User: The target is a fibrinogen C-terminal domain-containing protein from Capitella teleta, possibly just one domain of it: MDIQKSGETQSGVYTVHVASRSIQVYCDMVTDGGGWLVIQRRVDGSQNFRLGWNDYAAGFGSVAGEFWLGNRNIHLLTSTNQDVSLRFDLADGEGEKRYAQYDYFQVMSEAEKFKLIISGYTGDAGDAMSAIHNGMKFSTIDQDNDIYSKNCAVQFKGAWWYAKCHSANPNGLYLNGTHTSYADGIEWSPWKGQHYSLQFFEIKIRPHY

The starting design is a 74-residue minibinder: QTEEEDDRELFDGIAFLEQQIAANNDGNAELAREAGERLNRIARNLGSPVRVDPDAEGLTFQTLHEALIRVYRQ

In silico complex, binder last:
């Protein structure tokens, strides 16, 4: 859906058409001029993110709360003739906010294990994606597609485009701040390191012209 | 141990450099020199030939990050 359709200026839940069906999405119409379709949110730990391949492919949770939109949906939304930008909005427990934005974002098909293509970083959170995660396949606790001898998703309690293993762990455990365990929270290492789980994390996409 | 511990040291090193880049902390020459020494130790422990000169003029956290990513990709 073109989220700017005639006069829509409020953030909220919208219906979009993807291939032959309709899905409910949350649109952020405020941030950086608006027009963002949210694909993931962490805000309170209410949704279990330690799920398997089929759940991550289809999507889970509630777009009004915590959710993952689904890799099949994300693939369809990023595999048109229109370039797509990606934005991460992060907050800690002290109210500090940071963002990372990428001019180009694409998720390949399920046959290609939802391989990530990402480039064009700007922002103030630091670039956690380009050096480590670009070009990686998606991994879950029950399907290991990473480049490590062990299953990164099992080790770091999430699902992501793991390499060996991560600088970003957005789908990790909701550990609510400082934690003693290693790198298994909602980490963005350039900002808070490997022992701080962010209290707010949101991932969103927008057409890039 | 050693593979997991070496990998953790590598990722902690990368995370540290990414934090310094994000904080725009290139003015701290002593910290950059220490990071260079740490990088060389990490590379040595992993069997990588990559090295930096910790005392090099113009050493930045970005150049250290690039070098450590080269270690990671080996």

What is the site like?

Model: It is mostly loops, including target residues 125–132, 147–150, 163–167 and Y182, with helical pieces around F156 and P190. The starting binder has no reliably predicted position on the target. All structures and effects here come from computation, not from experiment.

User: What does F11W do, in the binder's first helix?

Model: The predicted effect is negative. Neither version settles into a dependable pose, so contacts cannot explain the difference, and the starting design remains the current lead.

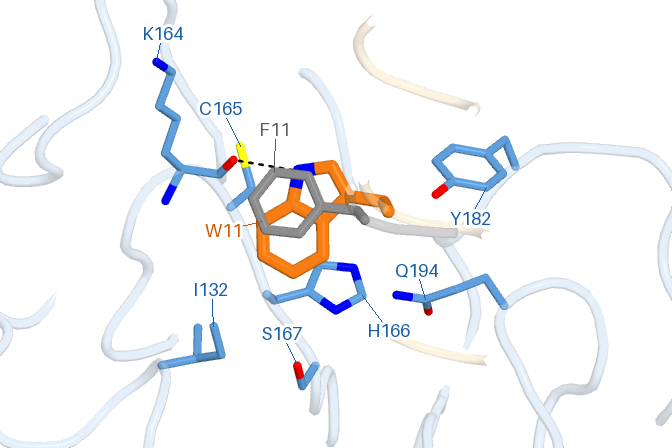
F11W is shown with the old side chain in gray, the new one in orange and target residues, including K164, H166 and Y182, in blue. Only one of the repeated predictions is pictured each time, with dashes for its possible hydrogen bonds; the discussion ignores those that don't recur across predictions.

User: And R73W, in the third helix?

Model: This substitution also has a negative predicted effect and is dropped. It trades a positive charge for a large aromatic ring, but the binder's placement is uncertain with either.

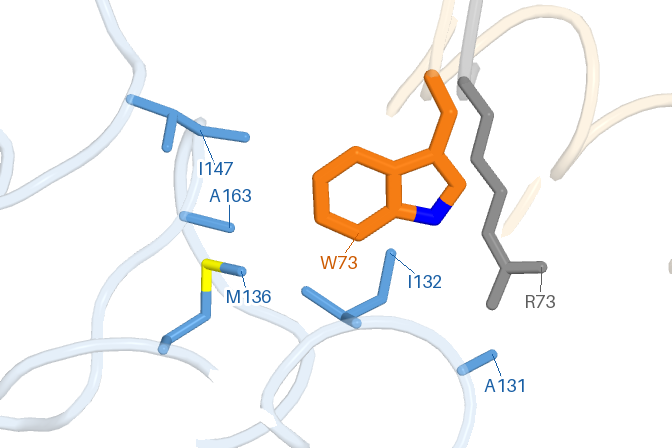
R73W is shown beside target residues A131, I132, M136, I147 and A163.

User: What about F11A?

Model: The effect is predicted to be negative, so F11 stays. Trimming the ring to a methyl group leaves the binder still without a credible pose to interpret.

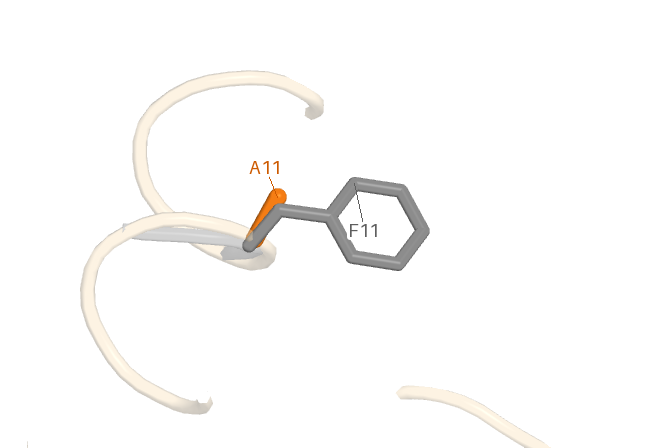
F11A is shown with the old binder laid onto the new pose and no target residue close enough to draw.

User: How does E18Q fare, in the first helix?

Model: Its predicted effect is positive, and this candidate becomes the current lead. The binder now has a well-defined pose, in which Q18 hydrogen bonds to the target's S189 and rests against P190. Glutamine keeps glutamate's shape but loses the charge and can donate hydrogen bonds. The target's D127 is nearby, so relief of repulsion between acids is a plausible reason.

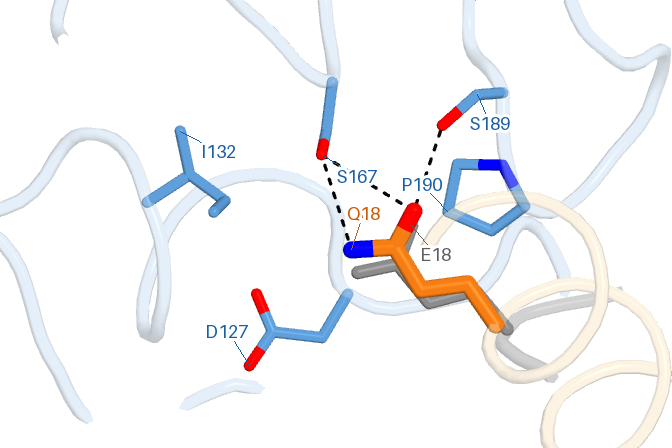
E18Q is shown with target residues D127, I132, S167, S189 and P190.

User: With that carried forward, what does Y72L do in the third helix?

Model: The predicted effect is neutral, and Y72 is kept. The tyrosine lies against the target's I132 and K164, with a backbone hydrogen bond to K164. Leucine retains only the K164 packing, but binder D7 now meets target Y148 and binder I69 meets target I132, which may offset the loss.

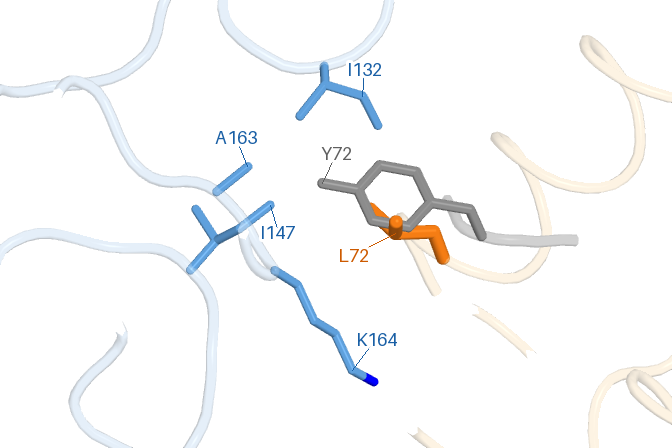
Y72L is shown among target residues I132, I147, A163 and K164.

User: What happens with Q19A, in the first helix?

Model: It has a negative predicted effect and is not adopted. Alanine touches the target's P190 just as glutamine does, and binder F11 even gains contact with target I132 and H166. These contacts do not explain the decline, though the lost polar amide may matter.

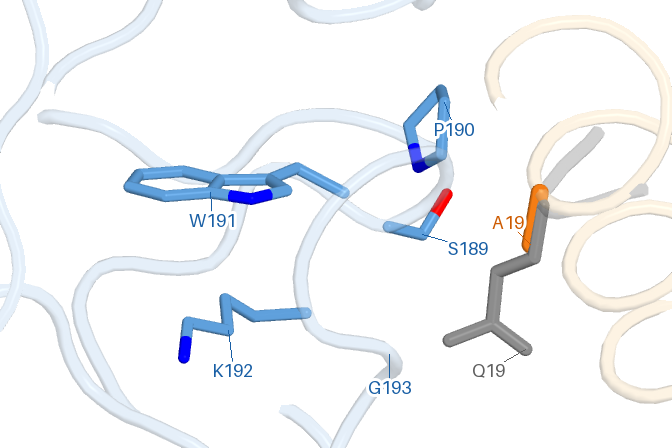
Q19A is shown beside target residues S189 through G193.

User: And Q18I?

Model: The predicted effect is strongly negative, so Q18 stays. Glutamine bonds to the target's S189 and lies on P190, whereas with isoleucine the pose becomes unreliable. Isoleucine is also uncharged, so removing glutamate's charge seems insufficient. The position probably needs a slender side chain with a neutral, hydrogen-bonding tip.

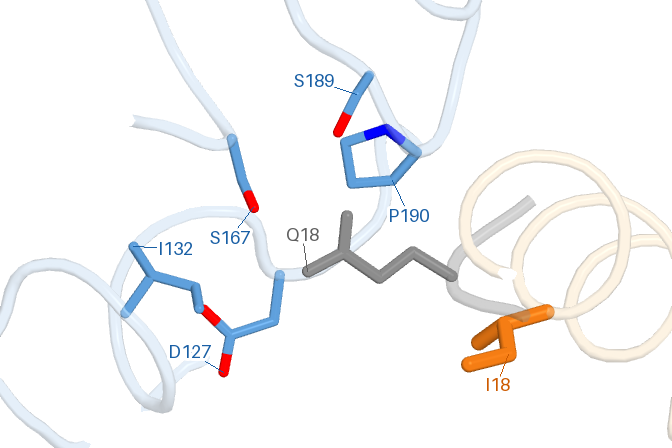
Q18I is laid onto the earlier design's pose, near target residues D127, S167, S189 and P190.

User: What does D12L do, in the same helix?

Model: This candidate is set aside, with a large negative predicted effect. Aspartate both hydrogen bonds to the target's Y182 and sits against it, while the leucine version has no clear placement. Leucine has a similar branching pattern but cannot form that bond, which suggests that packing alone is not enough here.

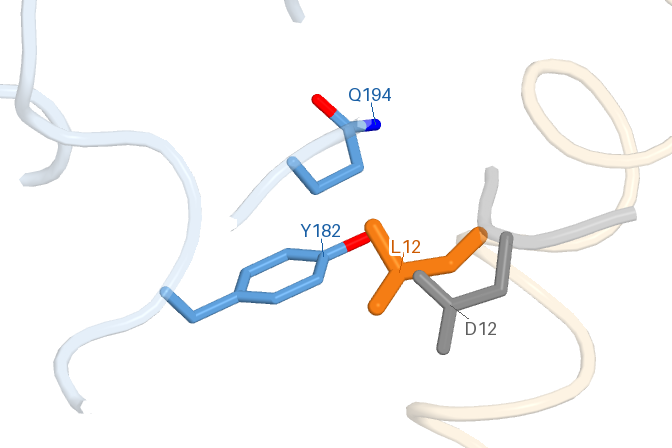
D12L is laid onto the earlier design's pose, beside target residues Y182 and Q194.

User: How about F11L?

Model: The effect is predicted to be neutral, and the current lead is unchanged. Phenylalanine presses against the target's K164, while leucine only grazes K164, C165, H166 and Y182. Since the lighter contact costs little, phenylalanine may contribute only modestly in this design.

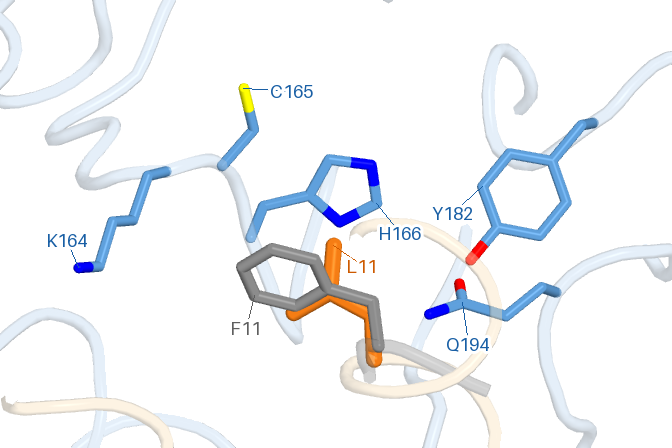
F11L is shown with target residues K164, C165, H166, Y182 and Q194.

User: What about R44E, in the second helix?

Model: Its predicted effect is negligible, and R44 is retained. Neither arginine nor glutamate makes lasting contact with the target, which probably explains why even a charge reversal passes unnoticed.

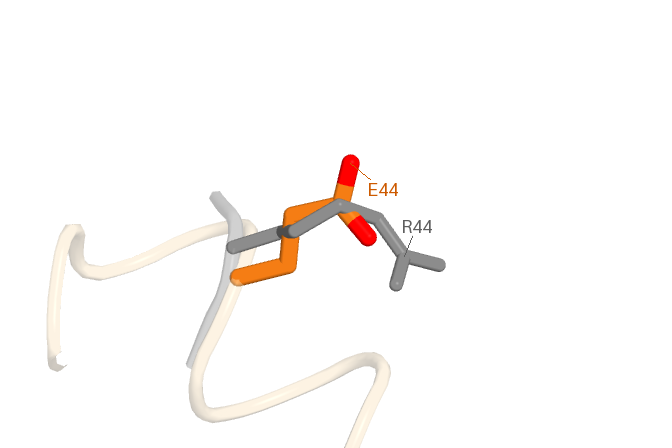
R44E is shown with no target residue close enough to draw.

User: What does Q19M do?

Model: The predicted effect is negative by a wide margin, so Q19 stays. Glutamine rests on the target's P190, but with methionine the model no longer places the binder with confidence. Methionine has comparable length and no amide. Since alanine also falls short, the polar tip is the likely requirement, although the contacts in this lead do not show why.

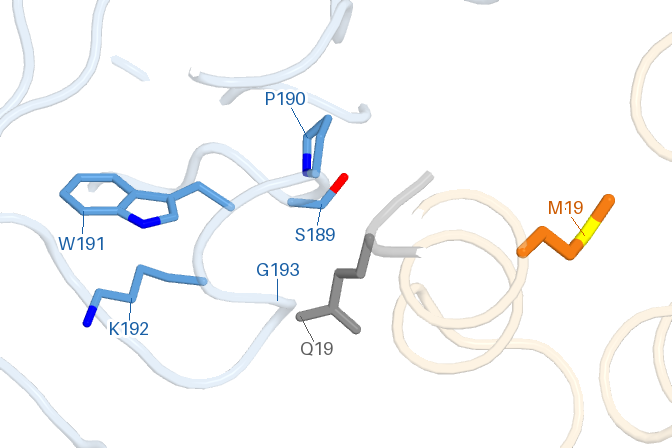
Q19M is laid onto the earlier design's pose, beside target residues S189 through G193.

User: And R73F?

Model: Here the predicted effect is positive, making E18Q+R73F the current lead. Arginine hydrogen bonds to the backbone of the target's A131, and phenylalanine exchanges that for packing against I147. Meanwhile binder I69 gains contact with target I132, and binder Y72 meets target A163 and bonds to the backbone of C165. The ring appears to suit this nonpolar patch and help seat the third helix. Tryptophan's negative result here comes from a design without E18Q, so it does not prove that the larger ring cannot fit.

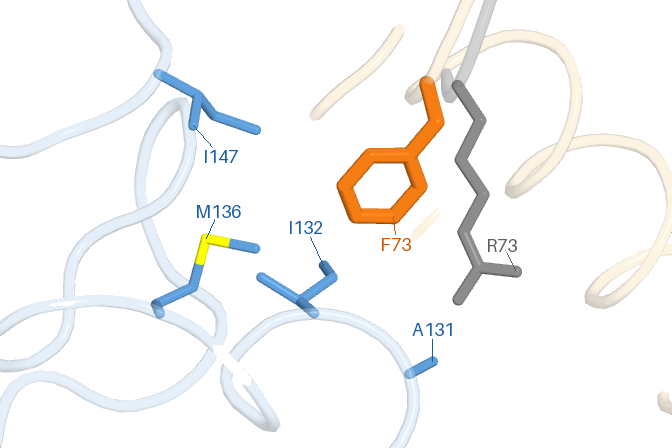
R73F is shown with target residues A131, I132, M136 and I147.

User: What does F11W do on this background?

Model: The predicted effect is strongly positive, and W11 joins the current lead. Phenylalanine contacts the target's K164 and Y182. Tryptophan keeps both, extends to Y148 and F156, and hydrogen bonds to the backbone of K164. Its broader ring and its NH donor, which phenylalanine and leucine lack, probably account for the gain. The same substitution is negative in the starting design, so the benefit seems to need a binder already positioned by E18Q, R73F or both.

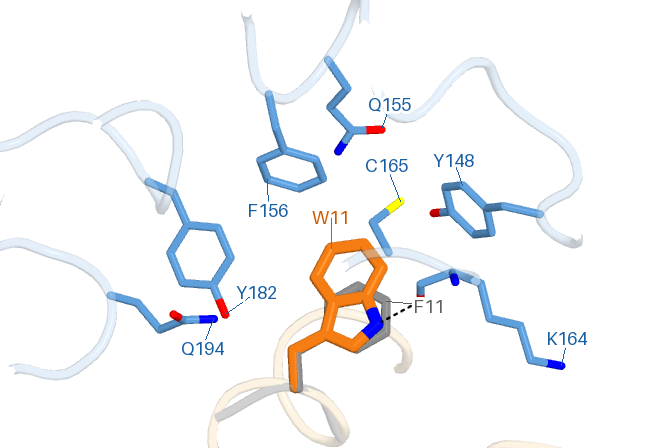
F11W is shown among target residues including Y148, F156, K164 and Y182.

User: How does A22D fare, further along the first helix?

Model: A large negative effect is predicted, and A22 stays. Alanine sits against the target's P190, whereas aspartate leaves the binder without a trustworthy pose. The larger, charged group may crowd the proline or be repelled by the target's nearby D127.

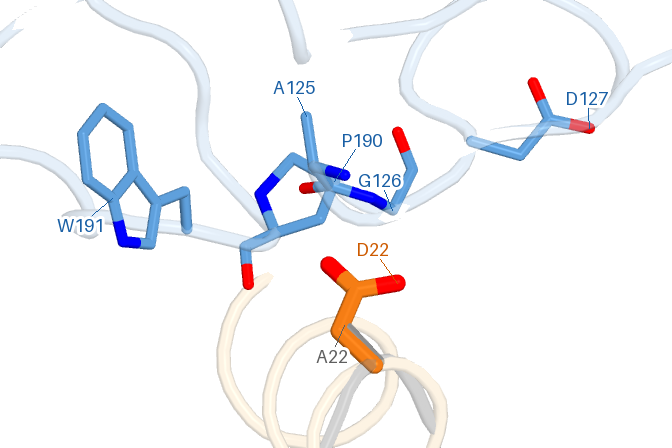
A22D is laid onto the earlier design's pose, near target residues A125, G126, D127, P190 and W191.

User: What about E4Q, near the start of that helix?

Model: Its predicted effect is sharply negative, so it is not carried forward. Glutamate forms a salt bridge with the target's K150, and with glutamine the whole pose becomes uncertain. The shape hardly changes, which points to the charge. The swap that helps at position 18, near an acid, hurts here beside a lysine.

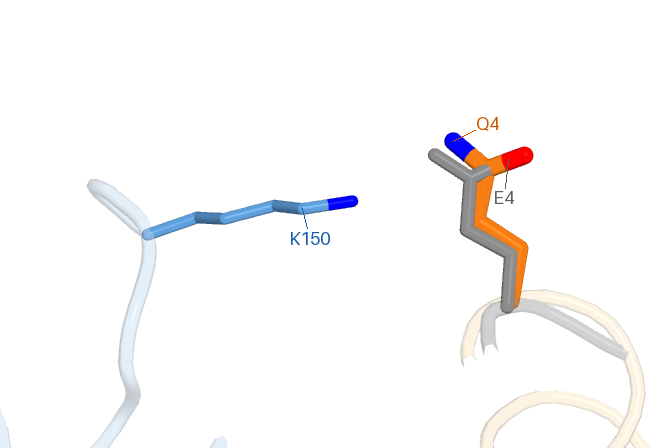
E4Q is laid onto the earlier design's pose, beside target residue K150.

User: And D12N?

Model: The effect is predicted to be strongly negative, and D12 is kept. Aspartate bonds to and lies against the target's Y182, while the asparagine version has no settled pose. Asparagine is nearly the same size and can still hydrogen bond. Taken with the leucine result, this suggests a need for the carboxylate itself, a stronger acceptor for a tyrosine hydroxyl.

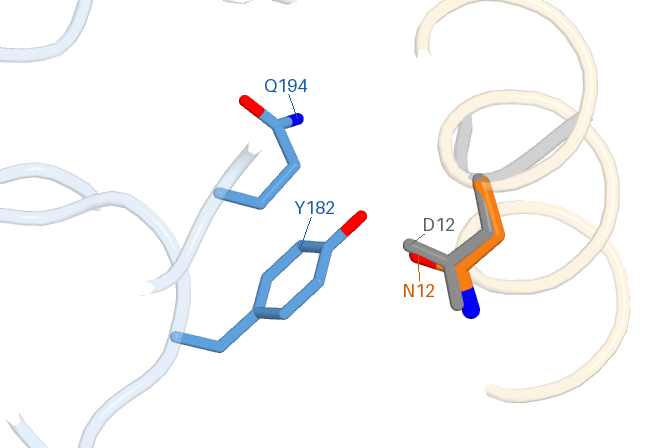
D12N is laid onto the earlier design's pose, beside target residues Y182 and Q194.

User: Which design is best overall?

Model: It is F11W+E18Q+R73F, with a confidently modelled interface and a large positive predicted effect relative to the start. Its sequence is: QTEEEDDRELWDGIAFLQQQIAANNDGNAELAREAGERLNRIARNLGSPVRVDPDAEGLTFQTLHEALIRVYFQ

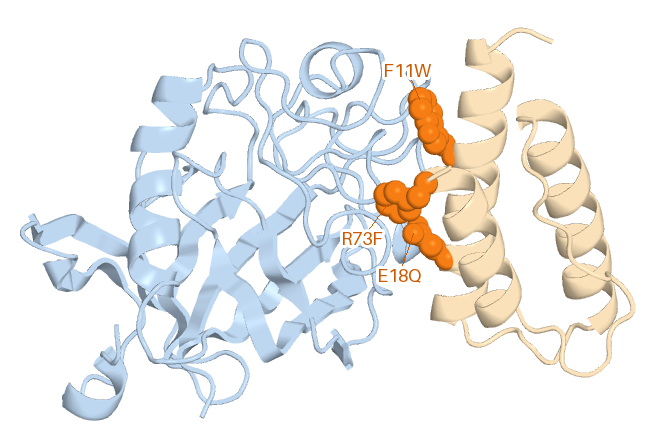
The whole final complex is shown with the target in pale blue, the binder in pale orange and the side chains that differ from the start as orange spheres.

User: What does this target want from a binder?

Model: The predictions favor an interface carried by the binder's first and third helices. On the first, they favor acids at positions 4 and 12, facing the target's K150 and Y182. Between them, tryptophan at 11 lies among target Y148, F156, K164 and Y182 and bonds to the backbone. Binder D7, R8 and A15 also touch the target, though their importance is untested.

Around the target's P190, the preference is for neutral amides at binder positions 18 and 19 and a small residue at 22. In the final model, Q18 hydrogen bonds to target S167 rather than S189, and Q19 bonds to the backbone of S189.

On the third helix, the predictions favor nonpolar packing, with binder I69 against target A131 and I132, and binder F73 against target I147. Binder Y72 adds packing and hydrogen bonds along target residues 163–165, although leucine does about as well there in an earlier lead.

The changes to avoid are removing the charge at binder positions 4 or 12, placing an acid at 18 or 22, and replacing either glutamine with a nonpolar residue. A large aromatic at 11 is predicted to pay off only once the rest of the binder holds it in place.